# Antibody Fv edits against an RNA-binding S4 domain-containing protein

The target was a bacterial RNA-binding S4 domain-containing protein.

Target sequence: MQFKLDGEEFITLQSLLKVAGLSDTGGGAKVAITGGEVKVDGEVELRRGKKIRAGQKVSFAGEEIEVLA

Starting Fv, numbered sequentially along each chain: VH: QVQLQQSGADLVRPGASVKLSCTASGFTGTAYDIHWVKQRPEQGLEWIGRIVMSDGDTKYAPKFQDKATLTADTSSNTAYLQLSSLTSEDTAVYYCGRFSFNGSWGQGTTLTVSS VL: DIVMTQSQKLMSTSVGDRVSITCKASQIIEKFLAWYQQKPGQSPKPLIYLASRRNTGVPDRFTGSGSGTDFTLTINNVQSDDLADYFCLQWHNVPYTFGAGTKLELK

Predicted complex (target, then binder):
């Protein structure tokens, strides 16, 4: 799926998972990220506050989000 | 583009059970959730709960925990809302939906419980 | 449960006006606030997510603002097509909860 930043510089990883419908709470996204279930550009990311910018890809639970400008 | 198609209107007797369906199309994976919402004209919108399609994990609003059962069939991308022990208070429009940046709601299913 | 209060139940306006609809949360919900539009006989239509971001296809005249507990949906240059009910939704914590709605009508 594709998510557009629409003039924002970034979105935090925790917020991205929530708005993509891949987590139902901030707590659920936090557990997934800190538990090593989420990858950014193919690498495991443990920081829920990681800034995700245009051109990056986030994967979780067999889903991929491509972040666009 | 995600689209949600709900089952048609239903007329049922008090005390019965009913199972409403919501079929999703346009998804490329199964790690998404489907939410259910009840709407009555004077009581507004009430969140019933949600189900994660891939593993069947559920969460319910406390007031619906003994009324509603959410299930899913991943082979058909269909979520179900079962309502038990129906009363006139269950007469409502029921929506399925996704609360996401690209989310949408189904067209709604009108349930009428009439004695 | 987080209570969402829309203190304006009914707002009367004219085409071309600017309208602000408010929503207050009983607890801090950060930016996990959405706005929905509903016309009679239709399902709710998403307008705003994350307090201020427009859903796809939503005109620029709809803007959302606020964070924490106080949120506003602003409709600039109101059109007759904007006559509808408007609901806020918090999706910070379960159970997710809706405001009671604000009906926008023409004078």
């Amino acid at each position: 799926m594709q998510f557009k930043l629409d003039g924002e510089e970034f979105i935090t990883l925790q917020s991205l998972l929530k708005v993509a419908g891949l987590s139902d709470t901030g707590g659920g996204a936090k557990v997934a990220i800190t538990g090593g279930e989420v990858k950014v550009d193919g690498e495991v990311e443990l920081r829920r506050g990681k800034k995700i910018r245009a051109g990056q890809k986030v994967s979780f639970a067999g889903e991929e989000i491509e972040v666009l400008a | 583009q995600v689209q949600l198609q709900q089952s048609g209107a239903d007329l049922v007797r008090p005390g019965a059970s009913v199972k409403l369906s919501c079929t999703a199309s346009g998804f490329t994976g199964t790690a998404y959730d489907i939410h259910w919402v009840k709407q009555r004209p004077e009581q507004g919108l009430e969140w019933i709960g949600r189900i994660v399609m891939s593993d069947g994990d559920t969460k319910y609003a406390p007031k619906f925990q003994d009324k509603a059962t959410l299930t899913a069939d991943t082979s058909s991308n269909t979520a179900y809302l079962q309502l038990s022990s129906l009363t006139s208070e269950d007469t409502a429009v029921y929506y399925c939906g996704r609360f996401s940046f690209n989310g949408s709601w189904g067209q709604g299913t009108t349930l009428t419980v009439s004695s | 449960d987080i209570v969402m209060t829309q203190s304006q139940k009914l707002m009367s306006t004219s085409v071309g006006d600017r309208v602000s609809i408010t929503c207050k949360a009983s607890q801090i919900i950060e930016k996990f606030l959405a706005w929905y539009q509903q016309k009679p006989g239709q399902s709710p239509k998403p307008l705003i997510y994350l307090a201020s971001r427009r859903n796809t296809g939503v005109p620029d005249r709809f803007t959302g603002s606020g964070s924490g507990t106080d949120f506003t949906l602003t409709i600039n240059n109101v059109q007759s097509d904007d006559l509808a009910d408007y609901f806020c939704l918090q999706w910070h914590n379960v159970p997710y909860t809706f405001g009671a709605g604000t009906k926008l009508e023409l004078k």

All structures and binding outcomes described here came from computation, not from measurement.

## Trial 1: heavy-chain T30V

Heavy-chain T30V left predicted binding about the same and was not kept. In CDR-H1, both threonine and valine hydrogen-bonded to target E63 through their backbone. A bond made by the main chain needs no side-chain hydroxyl, which may explain why the similarly sized valine was tolerated.

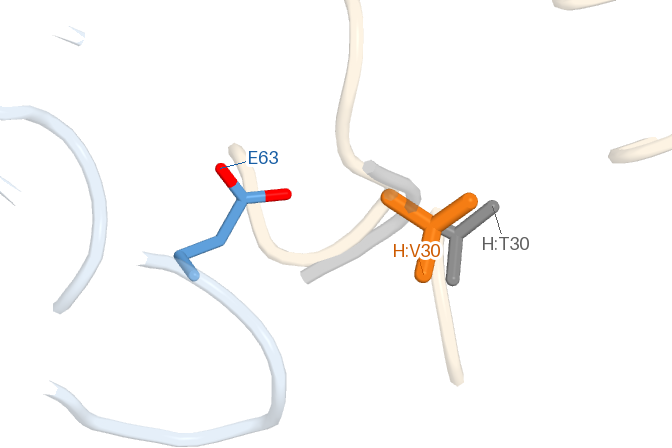
Heavy-chain T30V beside target E63, with the old side chain gray, the new one orange and the target blue. Here and below, any dashes link polar atoms that lie close in one sampled model; a bond that most other predictions lack is treated as absent in the text.

## Trial 2: heavy-chain Y32T and light-chain Y49F

Together, heavy-chain Y32T and light-chain Y49F were disfavored by the calculation, and both were dropped. In the parent, heavy-chain Y32 in CDR-H1 had no stable target contact, while light-chain framework residue Y49 lay against target F3 and V19. The variant could not be placed reliably on the target, so neither edit could be singled out.

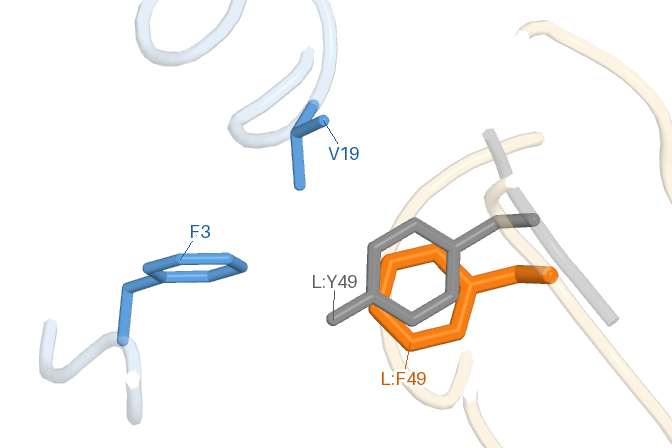
Light-chain Y49F with target F3 and V19.

## Trial 3: heavy-chain G29R

The calculation was indifferent to heavy-chain G29R, so the parent stayed. Like glycine, arginine at this CDR-H1 position only grazed target E63, forming no salt bridge despite its opposite charge. Elsewhere, light-chain K31 gained a salt bridge to target E8, while other contacts, including the heavy-chain T30 bond to target E63, disappeared.

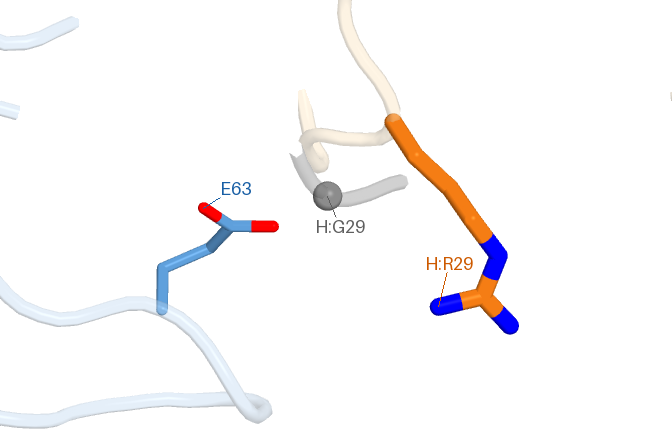
Heavy-chain G29R with target E63.

## Trial 4: light-chain W91Y

Light-chain W91Y was expected to bind about as well as the parent and was not adopted. In CDR-L3, tryptophan had packed against target K18 and V19 and made a backbone hydrogen bond to that lysine. The smaller tyrosine kept only the bond, suggesting that the packing was dispensable or was offset by new packing of heavy-chain K59 against target D24.

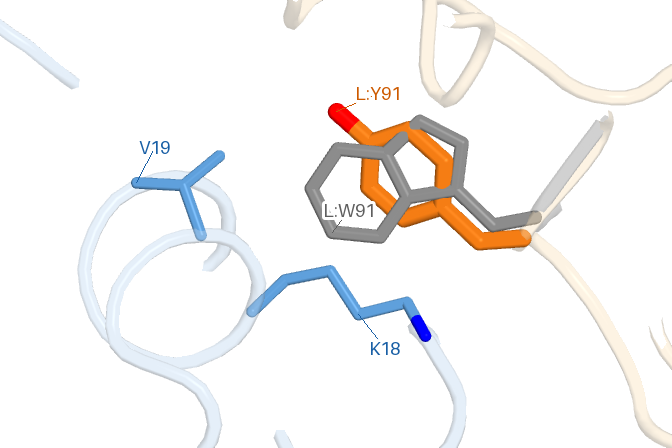
Light-chain W91Y with target K18 and V19.

## Trial 5: light-chain H92S

Predicted binding hardly moved with light-chain H92S, and histidine was retained. This CDR-L3 residue had brushed target K18, T25 and G26, whereas serine formed a backbone hydrogen bond to the lysine. Heavy-chain R50 also gained a bond to the target D24 backbone, but heavy-chain T30 lost its bond to target E63. These changes may have balanced out.

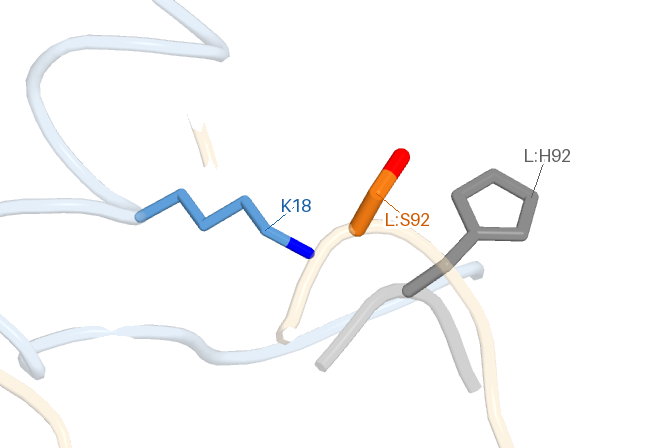
Light-chain H92S with target K18.

## Trial 6: heavy-chain F101N

Heavy-chain F101N was neither favored nor disfavored, leaving the parent in place. The CDR-H3 phenylalanine had covered target M1, Q2, F3, V19 and A20. The smaller, polar asparagine preserved only the packing and main-chain hydrogen bond with target V19, and the binder shifted, shedding contacts elsewhere. The contacts did not explain why this cost so little.

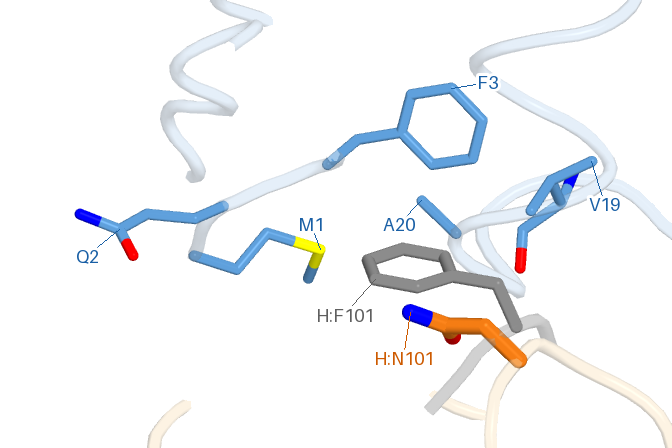
Heavy-chain F101N with target M1, Q2, F3, V19 and A20.

## Trial 7: heavy-chain A31G and D33Q

With heavy-chain A31G and D33Q, the design was expected to be a stronger binder, and it became the parent. Both edits lay in CDR-H1. Glycine, like alanine, lightly touched target G21, L22, A61 and E63. Aspartate had skimmed target G21 and D24, and glutamine extended this faint contact to target L22 and S23.

Removing a negative charge near target D24 may have relieved repulsion, and glycine may have let the loop settle differently. Neither edit was tested alone, so the gain belonged to the pair.

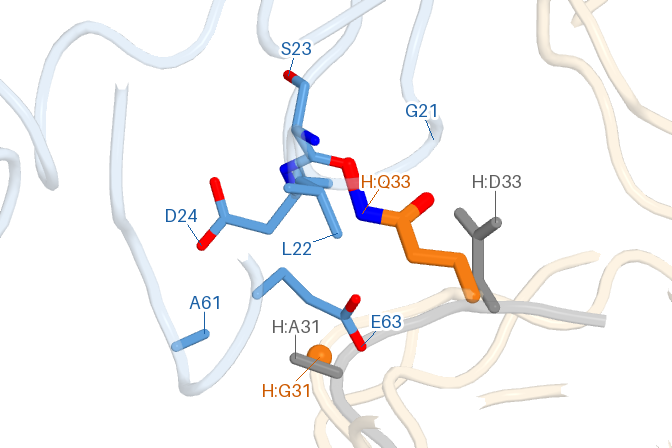
Heavy-chain A31G and D33Q with target G21 through D24, A61 and E63.

## Trial 8: heavy-chain S54Y

The calculation favored heavy-chain S54Y, which was carried forward. Serine in CDR-H2 had made no consistent contact, but tyrosine hydrogen-bonded to target E37 and rested against target F60 and A61. Its long, hydroxyl-tipped aromatic side chain plausibly suited a nonpolar patch bordered by an acid.

Contacts in CDR-H1 also changed. Heavy-chain T28 bonded to the target G62 backbone, and heavy-chain T30 and G31 formed main-chain bonds with target A61. The heavy-chain T30 bond to target E63 was lost, as was light-chain Y49 packing against target F3.

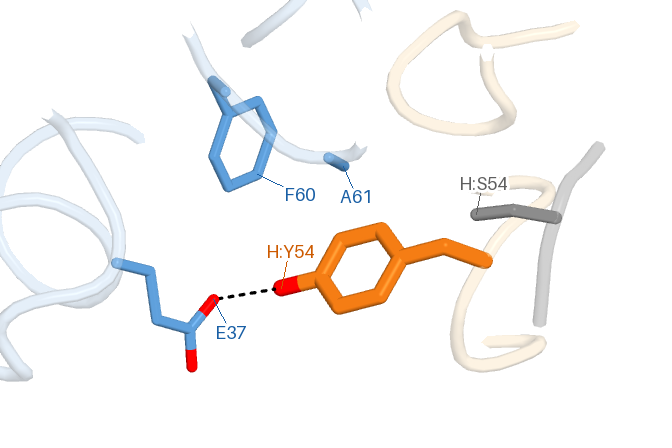
Heavy-chain S54Y with target E37, F60 and A61.

## Trial 9: light-chain W91E

Light-chain W91E was expected to give a weaker binder and was discarded. Glutamate kept the backbone bond to target K18 but lost the packing against target K18 and V19, and heavy-chain T28 released target G62. Because tyrosine had lost the same packing without penalty, albeit in an earlier parent, the likelier cause was placing a charge where an aromatic ring had been.

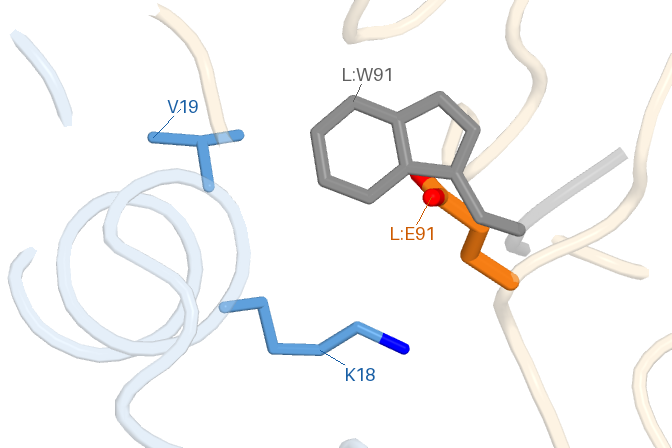
Light-chain W91E with target K18 and V19.

## Trial 10: light-chain R53Y

The calculation strongly disfavored light-chain R53Y, and arginine stayed. From CDR-L2, arginine had hydrogen-bonded to the backbone of target K4 and L5; tyrosine instead leaned on target F3 and E8. Despite some gains elsewhere, heavy-chain T28, T30 and Y54 lost their bonds to target G62, A61 and E37, respectively. Arginine's flexible reach and multiple donors probably suited this stretch of backbone better.

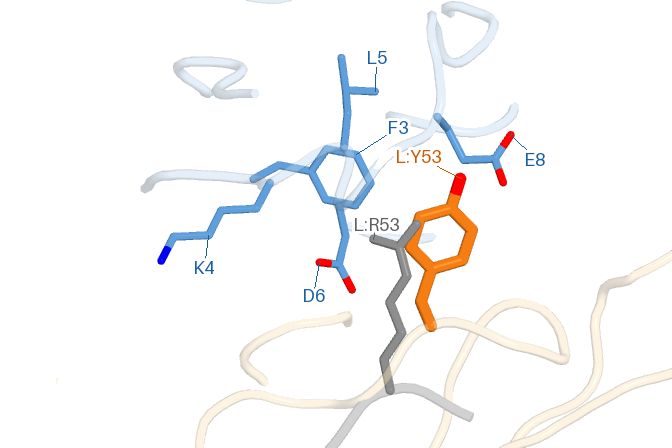
Light-chain R53Y with target F3 through D6 and E8.

## Trial 11: heavy-chain S100A

Heavy-chain S100A made no appreciable difference to predicted binding and was set aside. Both small residues sat against target A20 from CDR-H3, so the hydroxyl appeared unnecessary. Heavy-chain R98 gained a hydrogen bond to the target A20 backbone without evident benefit.

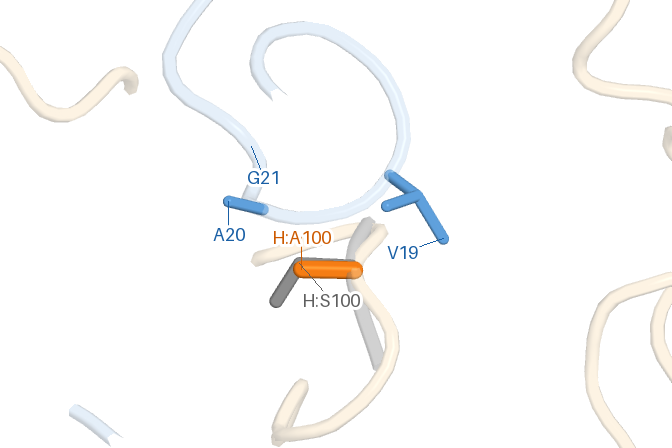
Heavy-chain S100A with target V19, A20 and G21.

## Trial 12: light-chain L50D

A weaker binder was expected from light-chain L50D, so the parent stood. The CDR-L2 leucine had packed against target V19, which aspartate scarcely reached, and heavy-chain Y54 also lost its packing with target F60. A short, charged side chain was probably a poor partner for the nonpolar valine.

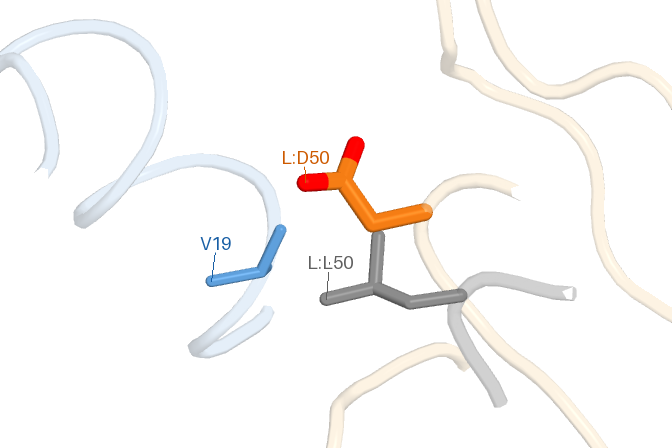
Light-chain L50D with target V19.

## Trial 13: heavy-chain S100A and light-chain R53Y

Combining heavy-chain S100A with light-chain R53Y was disfavored by the calculation, and neither was kept. Alanine preserved serine's packing against target A20. Tyrosine this time bonded to the target L5 backbone and lay against target D6, but lacked arginine's bond to target K4. The single-edit trials pointed to tyrosine as the liability. New heavy-chain contacts with target G21, D24 and T25 may have softened the penalty.

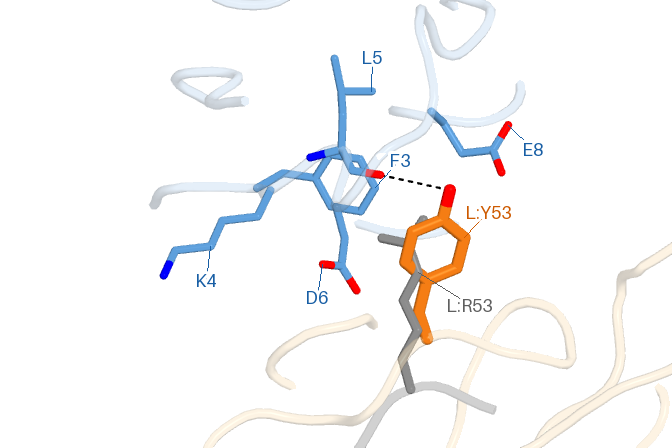
Light-chain R53Y in the paired variant, with target F3 through D6 and E8.

## Trial 14: light-chain N93R

Light-chain N93R came out level with the parent in the calculation and was not retained. The CDR-L3 asparagine had only brushed target T25, and arginine found no lasting partner, consistent with a position at the margin of the interface.

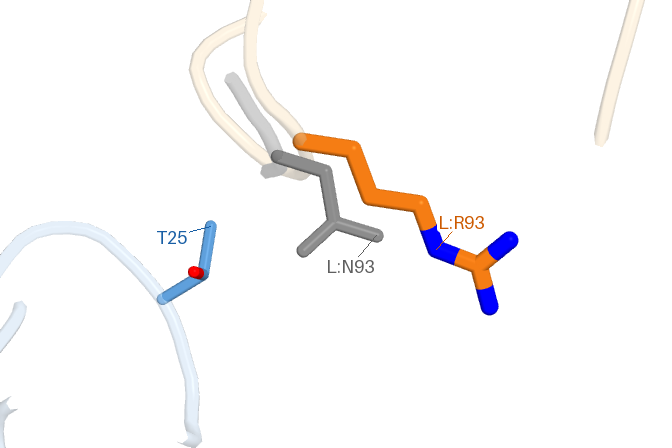
Light-chain N93R with target T25.

## Trial 15: light-chain Y49D

Light-chain Y49D was favored by the calculation and was kept. The framework tyrosine had packed against target V19, whereas aspartate made no persistent target contact, so its own contacts did not explain the gain. The effect may have been indirect: light-chain F32 now packed against target V19, and the heavy-chain T28 backbone bonded to target E63.

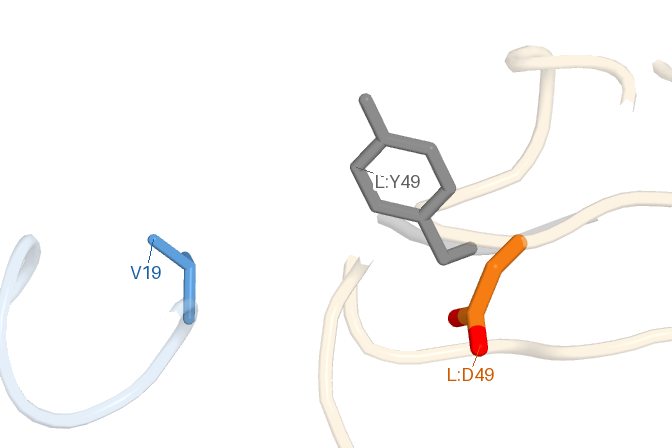
Light-chain Y49D with target V19.

## Heavy-chain A31G, D33Q and S54Y with light-chain Y49D

The best design carried these four edits. It was expected to be a far stronger binder than the starting Fv, although its interface was modelled with only moderate confidence.

Final sequence: VH: QVQLQQSGADLVRPGASVKLSCTASGFTGTGYQIHWVKQRPEQGLEWIGRIVMYDGDTKYAPKFQDKATLTADTSSNTAYLQLSSLTSEDTAVYYCGRFSFNGSWGQGTTLTVSS VL: DIVMTQSQKLMSTSVGDRVSITCKASQIIEKFLAWYQQKPGQSPKPLIDLASRRNTGVPDRFTGSGSGTDFTLTINNVQSDDLADYFCLQWHNVPYTFGAGTKLELK

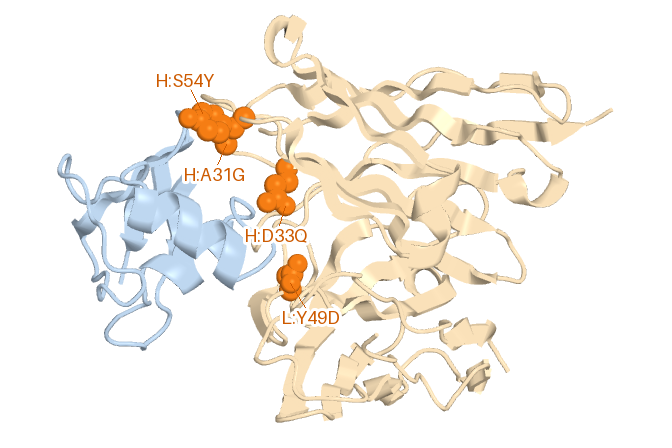
The final complex, with the target pale blue, the binder pale orange and side chains differing from the start as orange spheres.

## What the predictions favored

Around target K18, V19 and A20, the predictions favored nonpolar leucine at light-chain 50 and an aromatic ring at light-chain 91, with either serine or alanine tolerated at heavy-chain 100. Light-chain F32 and heavy-chain F101 also covered this helix, though the latter accepted asparagine. Along target F3 to D6, light-chain 53 was best as arginine, which in the final model bonded to the target K4 backbone and formed a salt bridge with target D6.

Target D24 paired with positively charged heavy-chain R50 and K59, neither of which was varied. Neutral glutamine nearby at heavy-chain 33 was favored jointly with glycine at heavy-chain 31. Near target A61 to E63, the predictions favored tyrosine at heavy-chain 54, alongside CDR-H1 backbone hydrogen bonds; that tyrosine ultimately retained only its packing against target A61.

The calculations argued against acidic residues at light-chain 50 and 91, tyrosine at light-chain 53, and heavy-chain Y32T paired with light-chain Y49F. The cost of an acid depended on position, since aspartate was favored at light-chain 49, where it made no stable contact with the target.